Substitutions in a nanobody against an ArsR-type protein

The target is an HTH arsR-type domain-containing protein from a Poribacteria bacterium.

Target sequence: MVLFLILCREECCVCELEAITGWEQSRISHQLRLLRLSGLVESRREGKYVIYFVPERIKEDELFRAIYHRAELPSEIVDKIRFVKSLRMRESGETEASRGAMANG

Starting nanobody and first baseline, numbered sequentially: QVQLQESGGGLVQAGGSLRLSCAGSGRSLSGYHMAWFRQAPGKEREFVSSIRSDDGGTVYRDSVKGRFTIARDNAANAVYLQMNSLKPEDTAVYYCAANNLATADFYWGQGTQVTVSS

Predicted starting complex, target first:
């Protein structure tokens, strides 16, 4: 649920999700795999990064919009998303210093 | 652990300037990405500006770009926000934040009030 809600707000690579959640890469990768198998999350390659996102067809589905609207992220997580995205990790190369989740694809 | 303390807030007339300071203690801020957020009464906290620890790269929200400048002073273990051409819309509590991407540590200050009167 948490990763799905984060990806509804911002598309992310694994390194960004690690920075936002503080979770280990293996936990994030496992949950992303489950979300992809269920069709809730998709991925694409951008250079050396795999970018995860919730497709617009899912965001526009009335059932999932009802779930998404009721399931709010804690304000602390929302602030962390904004801070982490402002750092433009995919442009800087610092992602090698954070948990080794550089090129997960 | 790092602790953050903001200062430099106050009451200022529109068009005026203030400089906010964020002092770090417990650890050096040199390894931390730093940001300023602000929150007006009844509104969500919003991102204002950030500065990277590695290359000093900065990002600003559009509404403050050209008016606000974030700066890091590692010798003073501090980060600053120079706020020029202040508008009543800038009235908020300003919070300093620190983030180490490698450890996912996040630290927040207690906030400092900025009030811009017309």
């Amino acid at each position: 649920m948490v990763l799905f809600l984060i990806l509804c707000r911002e598309e992310c690579c694994v390194c960004e999700l690690e920075a936002i959640t503080g979770w280990e890469q293996s936990r994030i990768s496992h949950q992303l795999r489950l979300l992809r198998l269920s069709g809730l999350v998709e991925s694409r390659r951008e250079g050396k990064y795999v970018i995860y996102f919730v497709p617009e067809r899912i965001k526009e589905d009335e059932l999932f919009r009802a779930i998404y609207h009721r399931a709010e992220l804690p304000s602390e997580i929302v602030d962390k998303i904004r801070f982490v995205k402002s750092l433009r990790m995919r442009e800087s190369g610092e992602t090698e210093a954070s948990r080794g989740a550089m090129a997960n694809g | 652990q790092v602790q953050l303390q903001e200062s430099g807030g106050g009451l200022v007339q529109a068009g005026g300037s203030l400089r906010l300071s964020c002092a770090g203690s417990g650890r050096s801020l040199s390894g931390y990405h730093m940001a300023w957020f602000r929150q007006a009464p009844g509104k969500e906290r919003e991102f204002v500006s950030s500065i990277r620890s590695d290359d000093g790269g900065t990002v600003y929200r559009d509404s403050v770009k050209g008016r606000f400048t974030i700066a890091r002073d590692n010798a003073a273990n501090a980060v600053y926000l120079q706020m020029n051409s202040l508008k009543p819309e800038d009235t908020a509590v300003y919070y300093c934040a620190a983030n180490n991407l490698a450890t996912a540590d996040f630290y927040w200050g207690q906030g400092t009030q900025v009030t811009v009167s017309s």

All structures and effects here are computed predictions, not measurements.

Problem: What does S50L/S53L/L101D/F106R do to the baseline?

Solution: Predicted affinity falls sharply, and the mutant cannot be placed reliably. In the baseline, binder Ser50 hydrogen-bonds to target Ser86, Leu101 rests against target Leu87 and Met89, and Phe106 covers target Lys80, Phe83 and Val84. Ser53 has no steady partner. Putting charges against this largely nonpolar surface is probably costly.

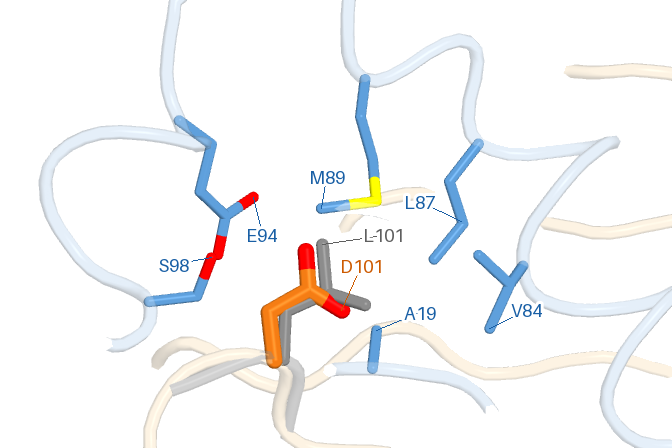
L101D near target Leu87 and Met89, overlaid on the baseline pose, with the old side chain gray, the new one orange and target residues blue. Here and below, any dashes link polar atoms that lie close in one sampled model; the text follows the consensus of the predictions, so the two can differ.

Problem: How does L101I/F106L, in CDR3, compare?

Solution: It is expected to reduce affinity greatly, with no dependable pose. Both side chains stay hydrophobic, but isoleucine branches earlier than leucine, and leucine lacks a flat ring. The surface around target Phe83 and Leu87 may demand a particular shape as well.

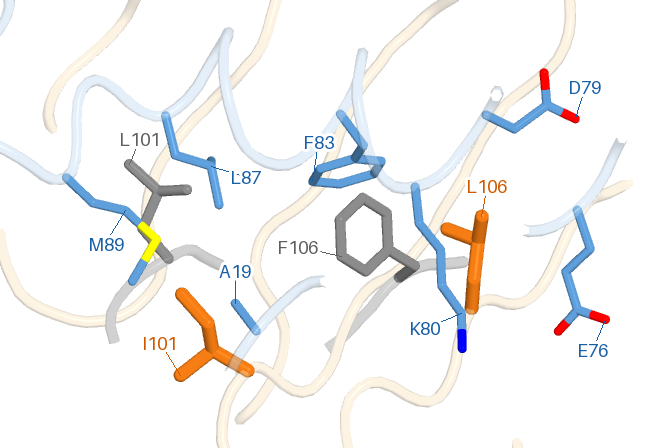
L101I/F106L with target Lys80, Phe83, Leu87 and Met89.

Problem: What follows from R52K/A104G?

Solution: The pair is computed to be unfavorable, and its pose is uncertain. Binder Arg52 in CDR2 normally hydrogen-bonds to the backbone of target Leu87, while Ala104 in CDR3 touches target Ala19. Lysine keeps the charge with less reach, and glycine removes a methyl group. Either could matter.

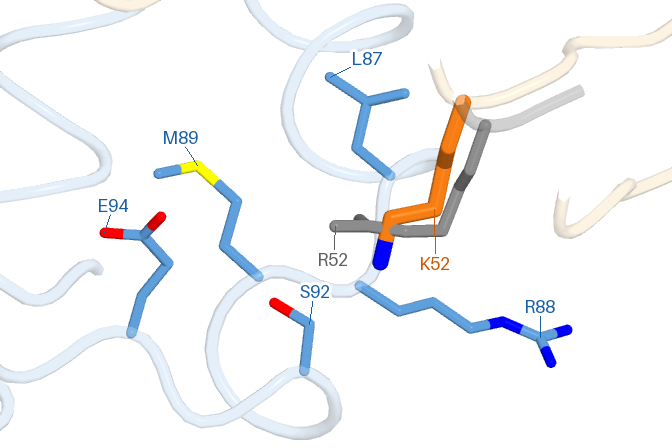
R52K near target Leu87, Arg88 and Glu94.

Problem: What happens with A102F/A104Y in CDR3?

Solution: These substitutions are predicted to weaken binding, and no clear pose emerges. Binder Ala102 only grazes target Arg99, but Ala104 sits against target Ala19, where a tyrosine ring may not fit.

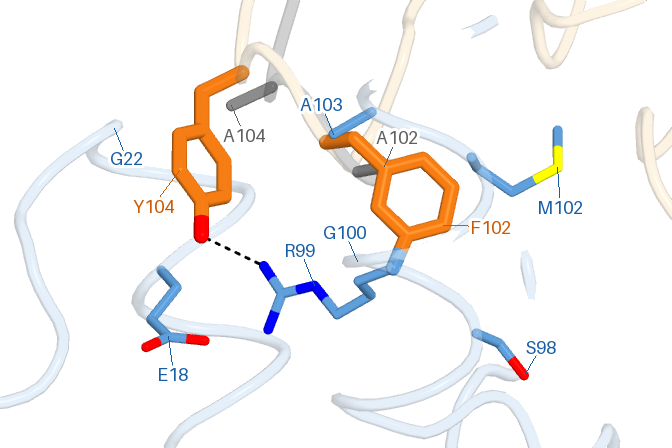
A102F/A104Y near target Glu18, Arg99 and Met102.

Problem: How does N99Q/F106L fare?

Solution: Predicted affinity falls steeply, leaving the pose unresolved. Binder Asn99 and Phe106 both meet target Phe83. Lengthening one and removing the other's ring could spoil the fit around it, though their effects cannot be separated.

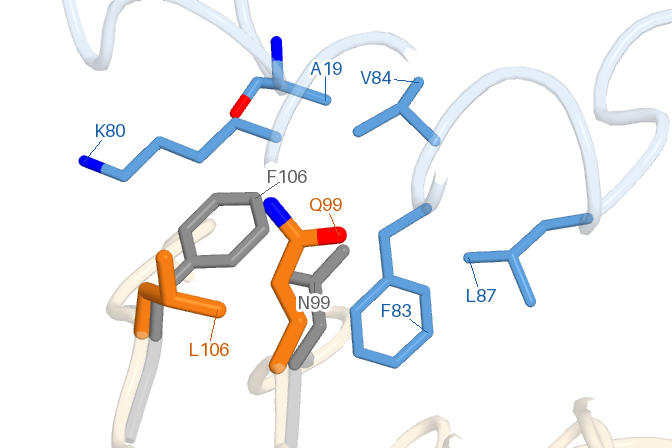
N99Q/F106L overlaid on the baseline pose near target Lys80, Phe83 and Val84.

Problem: What is the effect of R52S/A97M/A102E/A104Q?

Solution: The mutant is computed to be highly unfavorable and has no trustworthy placement. Serine is probably too short for binder Arg52's bond to target Leu87. Meanwhile, longer side chains replace the alanines facing target Phe83 (binder position 97) and Ala19 (binder position 104), which may crowd both sites.

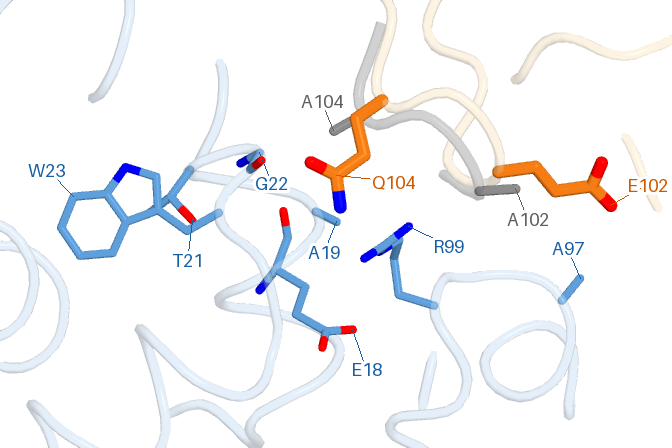
A102E/A104Q overlaid on the baseline pose near target Glu18, Ala19 and Arg99.

Problem: Does H33A/R52H/A102S/A104V change predicted binding?

Solution: Yes, it is expected to reduce affinity substantially, and the pose is in doubt. Binder His33 in CDR1 lies against target Phe83 and Leu87, a span alanine is unlikely to cover. With Arg52 also shortened, target Leu87 may lose support from both sides.

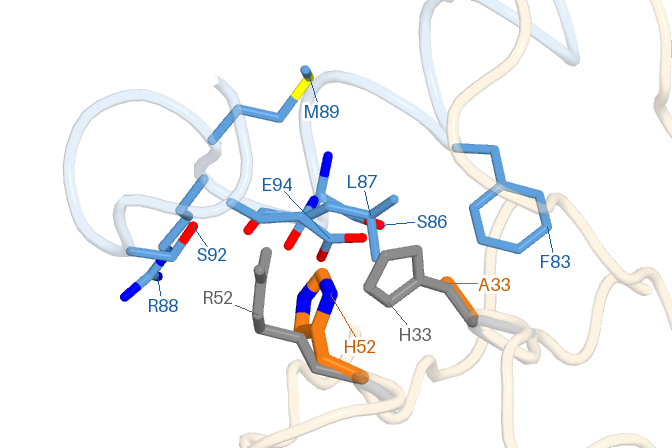
H33A/R52H overlaid on the baseline pose near target Phe83, Leu87 and Glu94.

Problem: What does S50D/L101V do?

Solution: It is predicted to weaken binding greatly, with no settled pose. Aspartate brings a charge to the hydrogen bond with target Ser86, where shedding water could be costly. Valine may also fall short of target Leu87 and Met89.

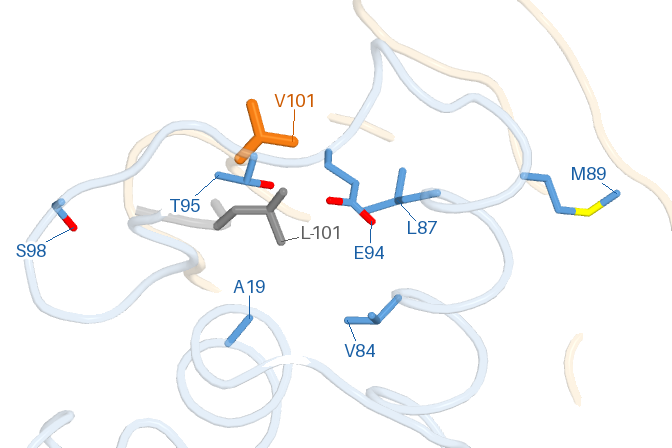
L101V near target Val84, Leu87 and Met89.

Problem: How does R52K/D54L/N99G/L101N compare with the baseline?

Solution: Predicted affinity falls, and the placement is unreliable. Binder Asp54 only brushes target Glu94, so the other substitutions seem likelier causes. They alter the bond to target Leu87, remove a side chain beside target Phe83 and make a hydrophobic contact polar.

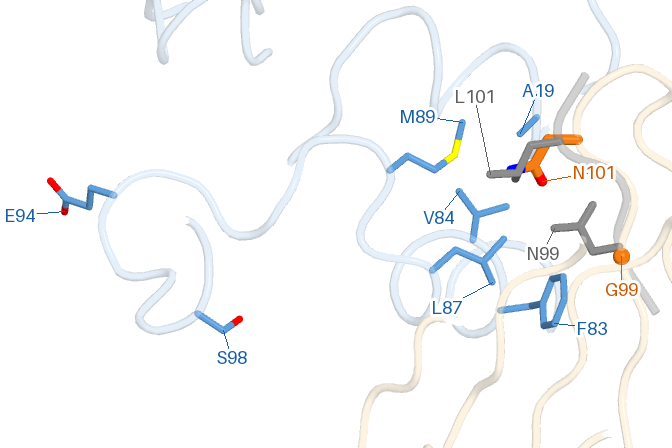
N99G/L101N near target Phe83, Leu87 and Met89.

Problem: What comes of V59T/A97L?

Solution: The combination is computed to be strongly unfavorable, with the pose undetermined. Binder Val59 in CDR2 leans on target Ser86 and Arg88, and threonine keeps its shape while adding polarity. Leucine is much larger than binder Ala97 and may intrude on target Phe83.

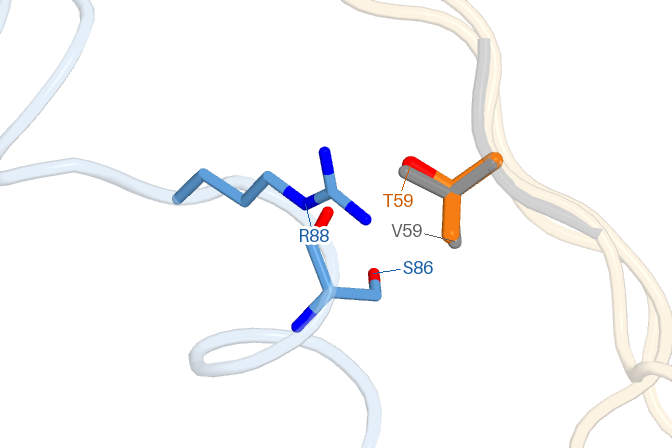
V59T overlaid on the baseline pose near target Ser86 and Arg88.

Problem: What results from H33Y/S50L/D54N/A97I?

Solution: A large fall in affinity is predicted, without a credible pose. Binder positions 33, 50 and 97 all grow around target Phe83 and Ser86, suggesting overcrowding. Leucine also cannot make Ser50's hydrogen bond.

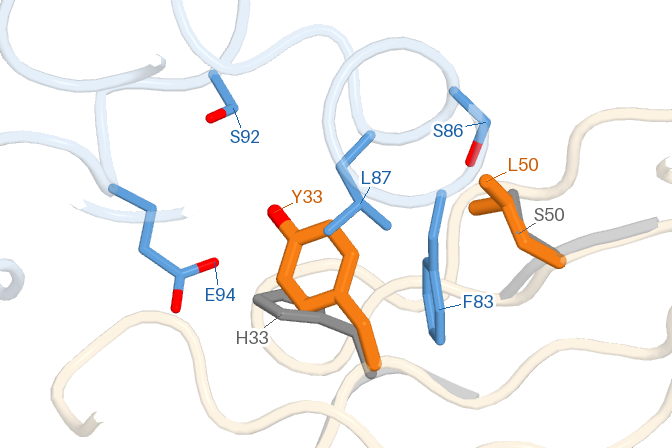
H33Y/S50L overlaid on the baseline pose near target Phe83, Ser86 and Leu87.

Problem: How does S50N/S53G/A98S/L101D perform?

Solution: It is expected to reduce affinity. The pose shifts, and binder Asn50 hydrogen-bonds to both the side chain and backbone of target Ser86. Binder Gly53 stays out of contact, and Ser98 skims target Phe83 as alanine did. Binder Asp101, however, loses leucine's contacts with target Leu87 and Met89.

Elsewhere, binder Phe47 and Val59 reach target Met89 and Phe106 reaches target Ala19, while Phe37 leaves target Asp79 and Val59 leaves target Ser86. The gains apparently do not repay the losses.

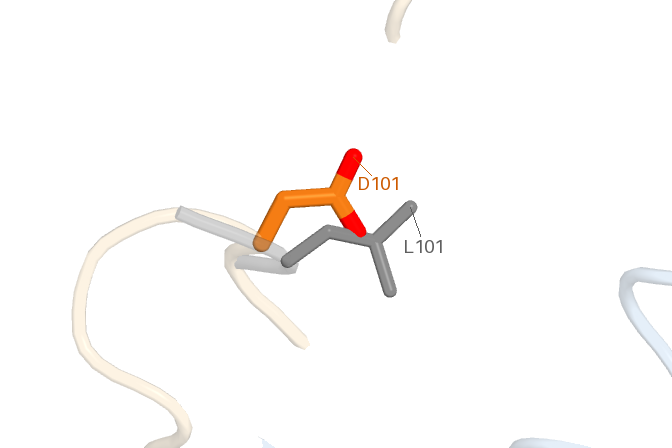
L101D with the baseline binder overlaid on the new pose and no target residue close enough to draw.

Problem: What does N99T/A102R do in CDR3?

Solution: Predicted affinity rises, and this mutant becomes the baseline. Binder Thr99 keeps asparagine's contact with target Phe83, while Arg102 has no steady partner where alanine grazed target Arg99. Threonine's methyl group may suit the aromatic ring, but these contacts do not clearly explain the gain.

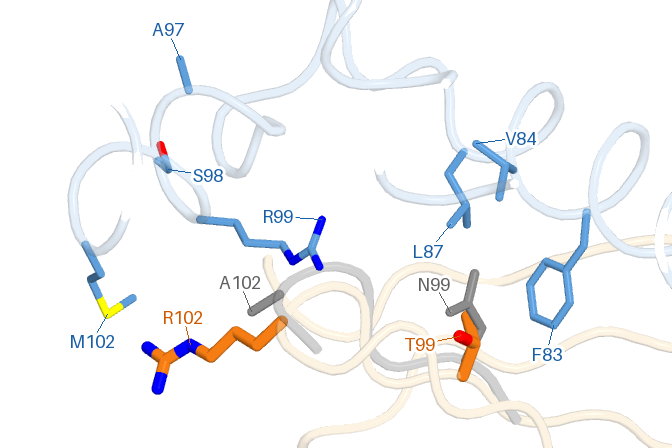
N99T/A102R near target Phe83, Leu87 and Arg99.

Problem: Starting from this baseline, how does S50G/R52S/T99V/A104G fare?

Solution: It is predicted to weaken binding severely and yields no reliable pose. In this baseline, binder Arg52 bonds to target Ser92 and lies against target Glu94, besides holding the target Leu87 backbone. Serine can hardly do all that, and Gly50 has no hydroxyl for target Ser86. The effects of Val99 and Gly104 cannot be picked out.

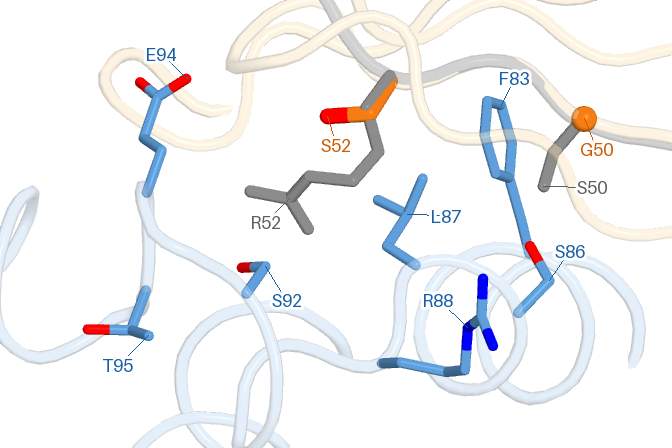
S50G/R52S overlaid on the baseline pose near target Ser86, Leu87, Ser92 and Glu94.

Problem: What follows from R52N/T58M/A97L/F106L?

Solution: Predicted affinity falls sharply, and the placement is uncertain. Binder Thr58 bonds to target Arg88 through its backbone, which methionine could in principle preserve. Likelier causes are shortening Arg52, enlarging Ala97 and removing Phe106's ring from target Lys80 and Phe83.

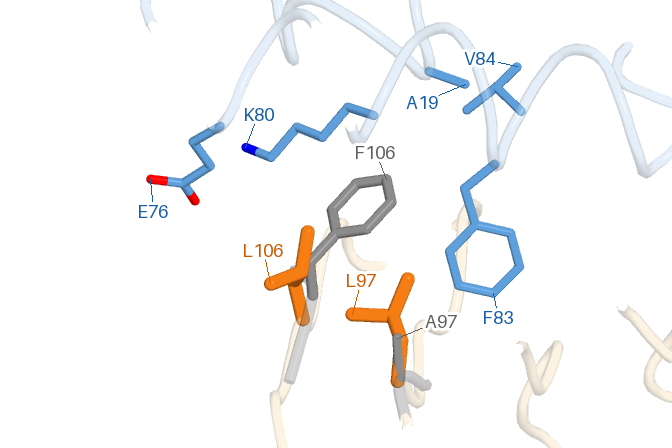
A97L/F106L overlaid on the baseline pose near target Lys80, Phe83 and Val84.

Problem: What is the effect of G31S/R102I/A104G/D105E?

Solution: The mutant is expected to enhance affinity and becomes the baseline. The pose shifts, and binder Gly104 forms a backbone-to-backbone hydrogen bond with target Ala19, replacing alanine's simple contact. Glycine's flexibility may permit this approach. Previously without steady partners, binder position 102 now brushes target Cys15, Ala101, Met102 and Ala103, and position 105 brushes target Ala19. Binder Ser31, like glycine, stays clear.

Binder Arg45 also settles against target Asp79, Val59 meets target Met89, and Trp108 hydrogen-bonds to target Glu76. No substitution earns sole credit, and A104G also appeared in unfavorable mutants.

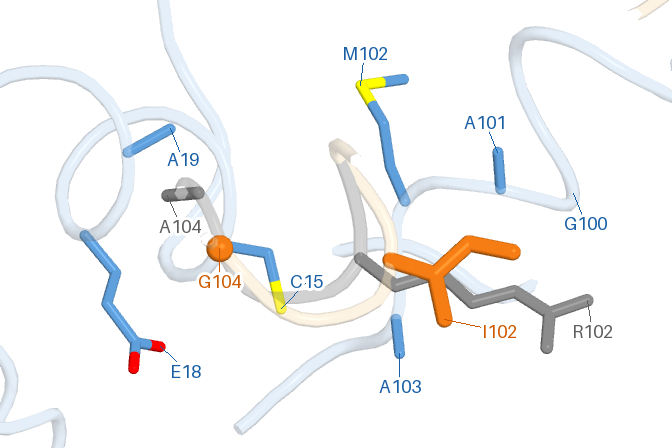
R102I/A104G near target Cys15, Ala19 and Met102, with the previous binder overlaid on the new pose.

Problem: How does S30A/H33S/I102R/G104A compare with this baseline?

Solution: It is computed to be unfavorable. Binder Ser33 retains histidine's contact with target Leu87 but loses target Phe83. Binder Ala104 touches target Glu18 and Ala19 without the backbone bond, and Arg102 gives up isoleucine's light contacts. Binder position 30 remains out of contact, while Arg52 newly rests against target Leu87. The losses at 33 and 104 plausibly dominate.

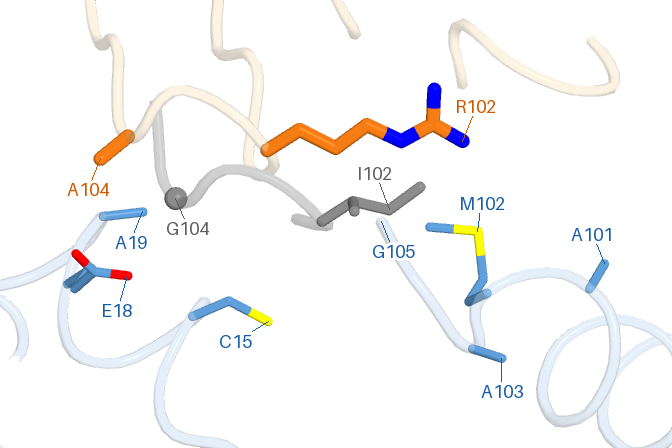
I102R/G104A near target Glu18, Ala19 and Met102.

The best design overall carries G31S/N99T/A102I/A104G/D105E relative to the start. Its predicted affinity is much higher, and its interface is modelled with moderate confidence.

Final sequence: QVQLQESGGGLVQAGGSLRLSCAGSGRSLSSYHMAWFRQAPGKEREFVSSIRSDDGGTVYRDSVKGRFTIARDNAANAVYLQMNSLKPEDTAVYYCAATNLITGEFYWGQGTQVTVSS

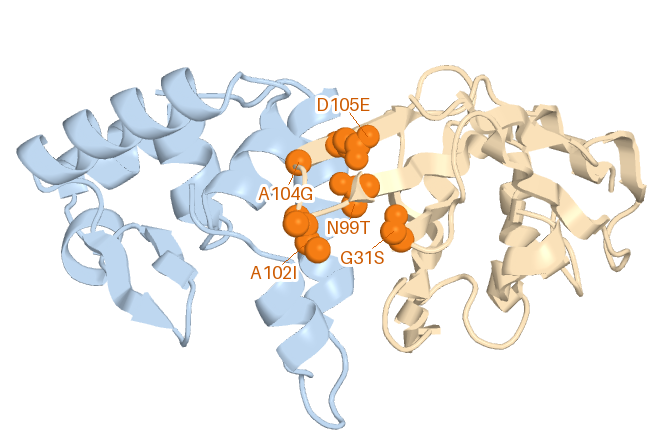
The final complex, with the target pale blue, the binder pale orange and side chains differing from the start as orange spheres.

The predictions favor a binder that encloses Phe83 on the target's helical surface, using rings at binder His33, Phe37 and Phe106 and small side chains at Ala35, Ala97 and Thr99. Binder Leu101 supplies a hydrophobic partner for target Leu87, while Phe47 and Val59 flank target Ser86.

The favored polar contacts are a small hydroxyl at binder 50 for target Ser86 and a long arginine at 52 for the target Leu87 backbone, despite nearby target Arg90. Binder Arg45 and Asp55 form salt bridges with target Asp79 and Arg90, respectively, and Trp108 bonds to target Glu76. In the final CDR3, Gly104 bonds to the target Ala19 backbone.

The predictions argue against enlarging binder Ala97 or replacing His33, Ser50, Arg52, Leu101 or Phe106, even conservatively. Because every mutant combines substitutions, these preferences remain inferences.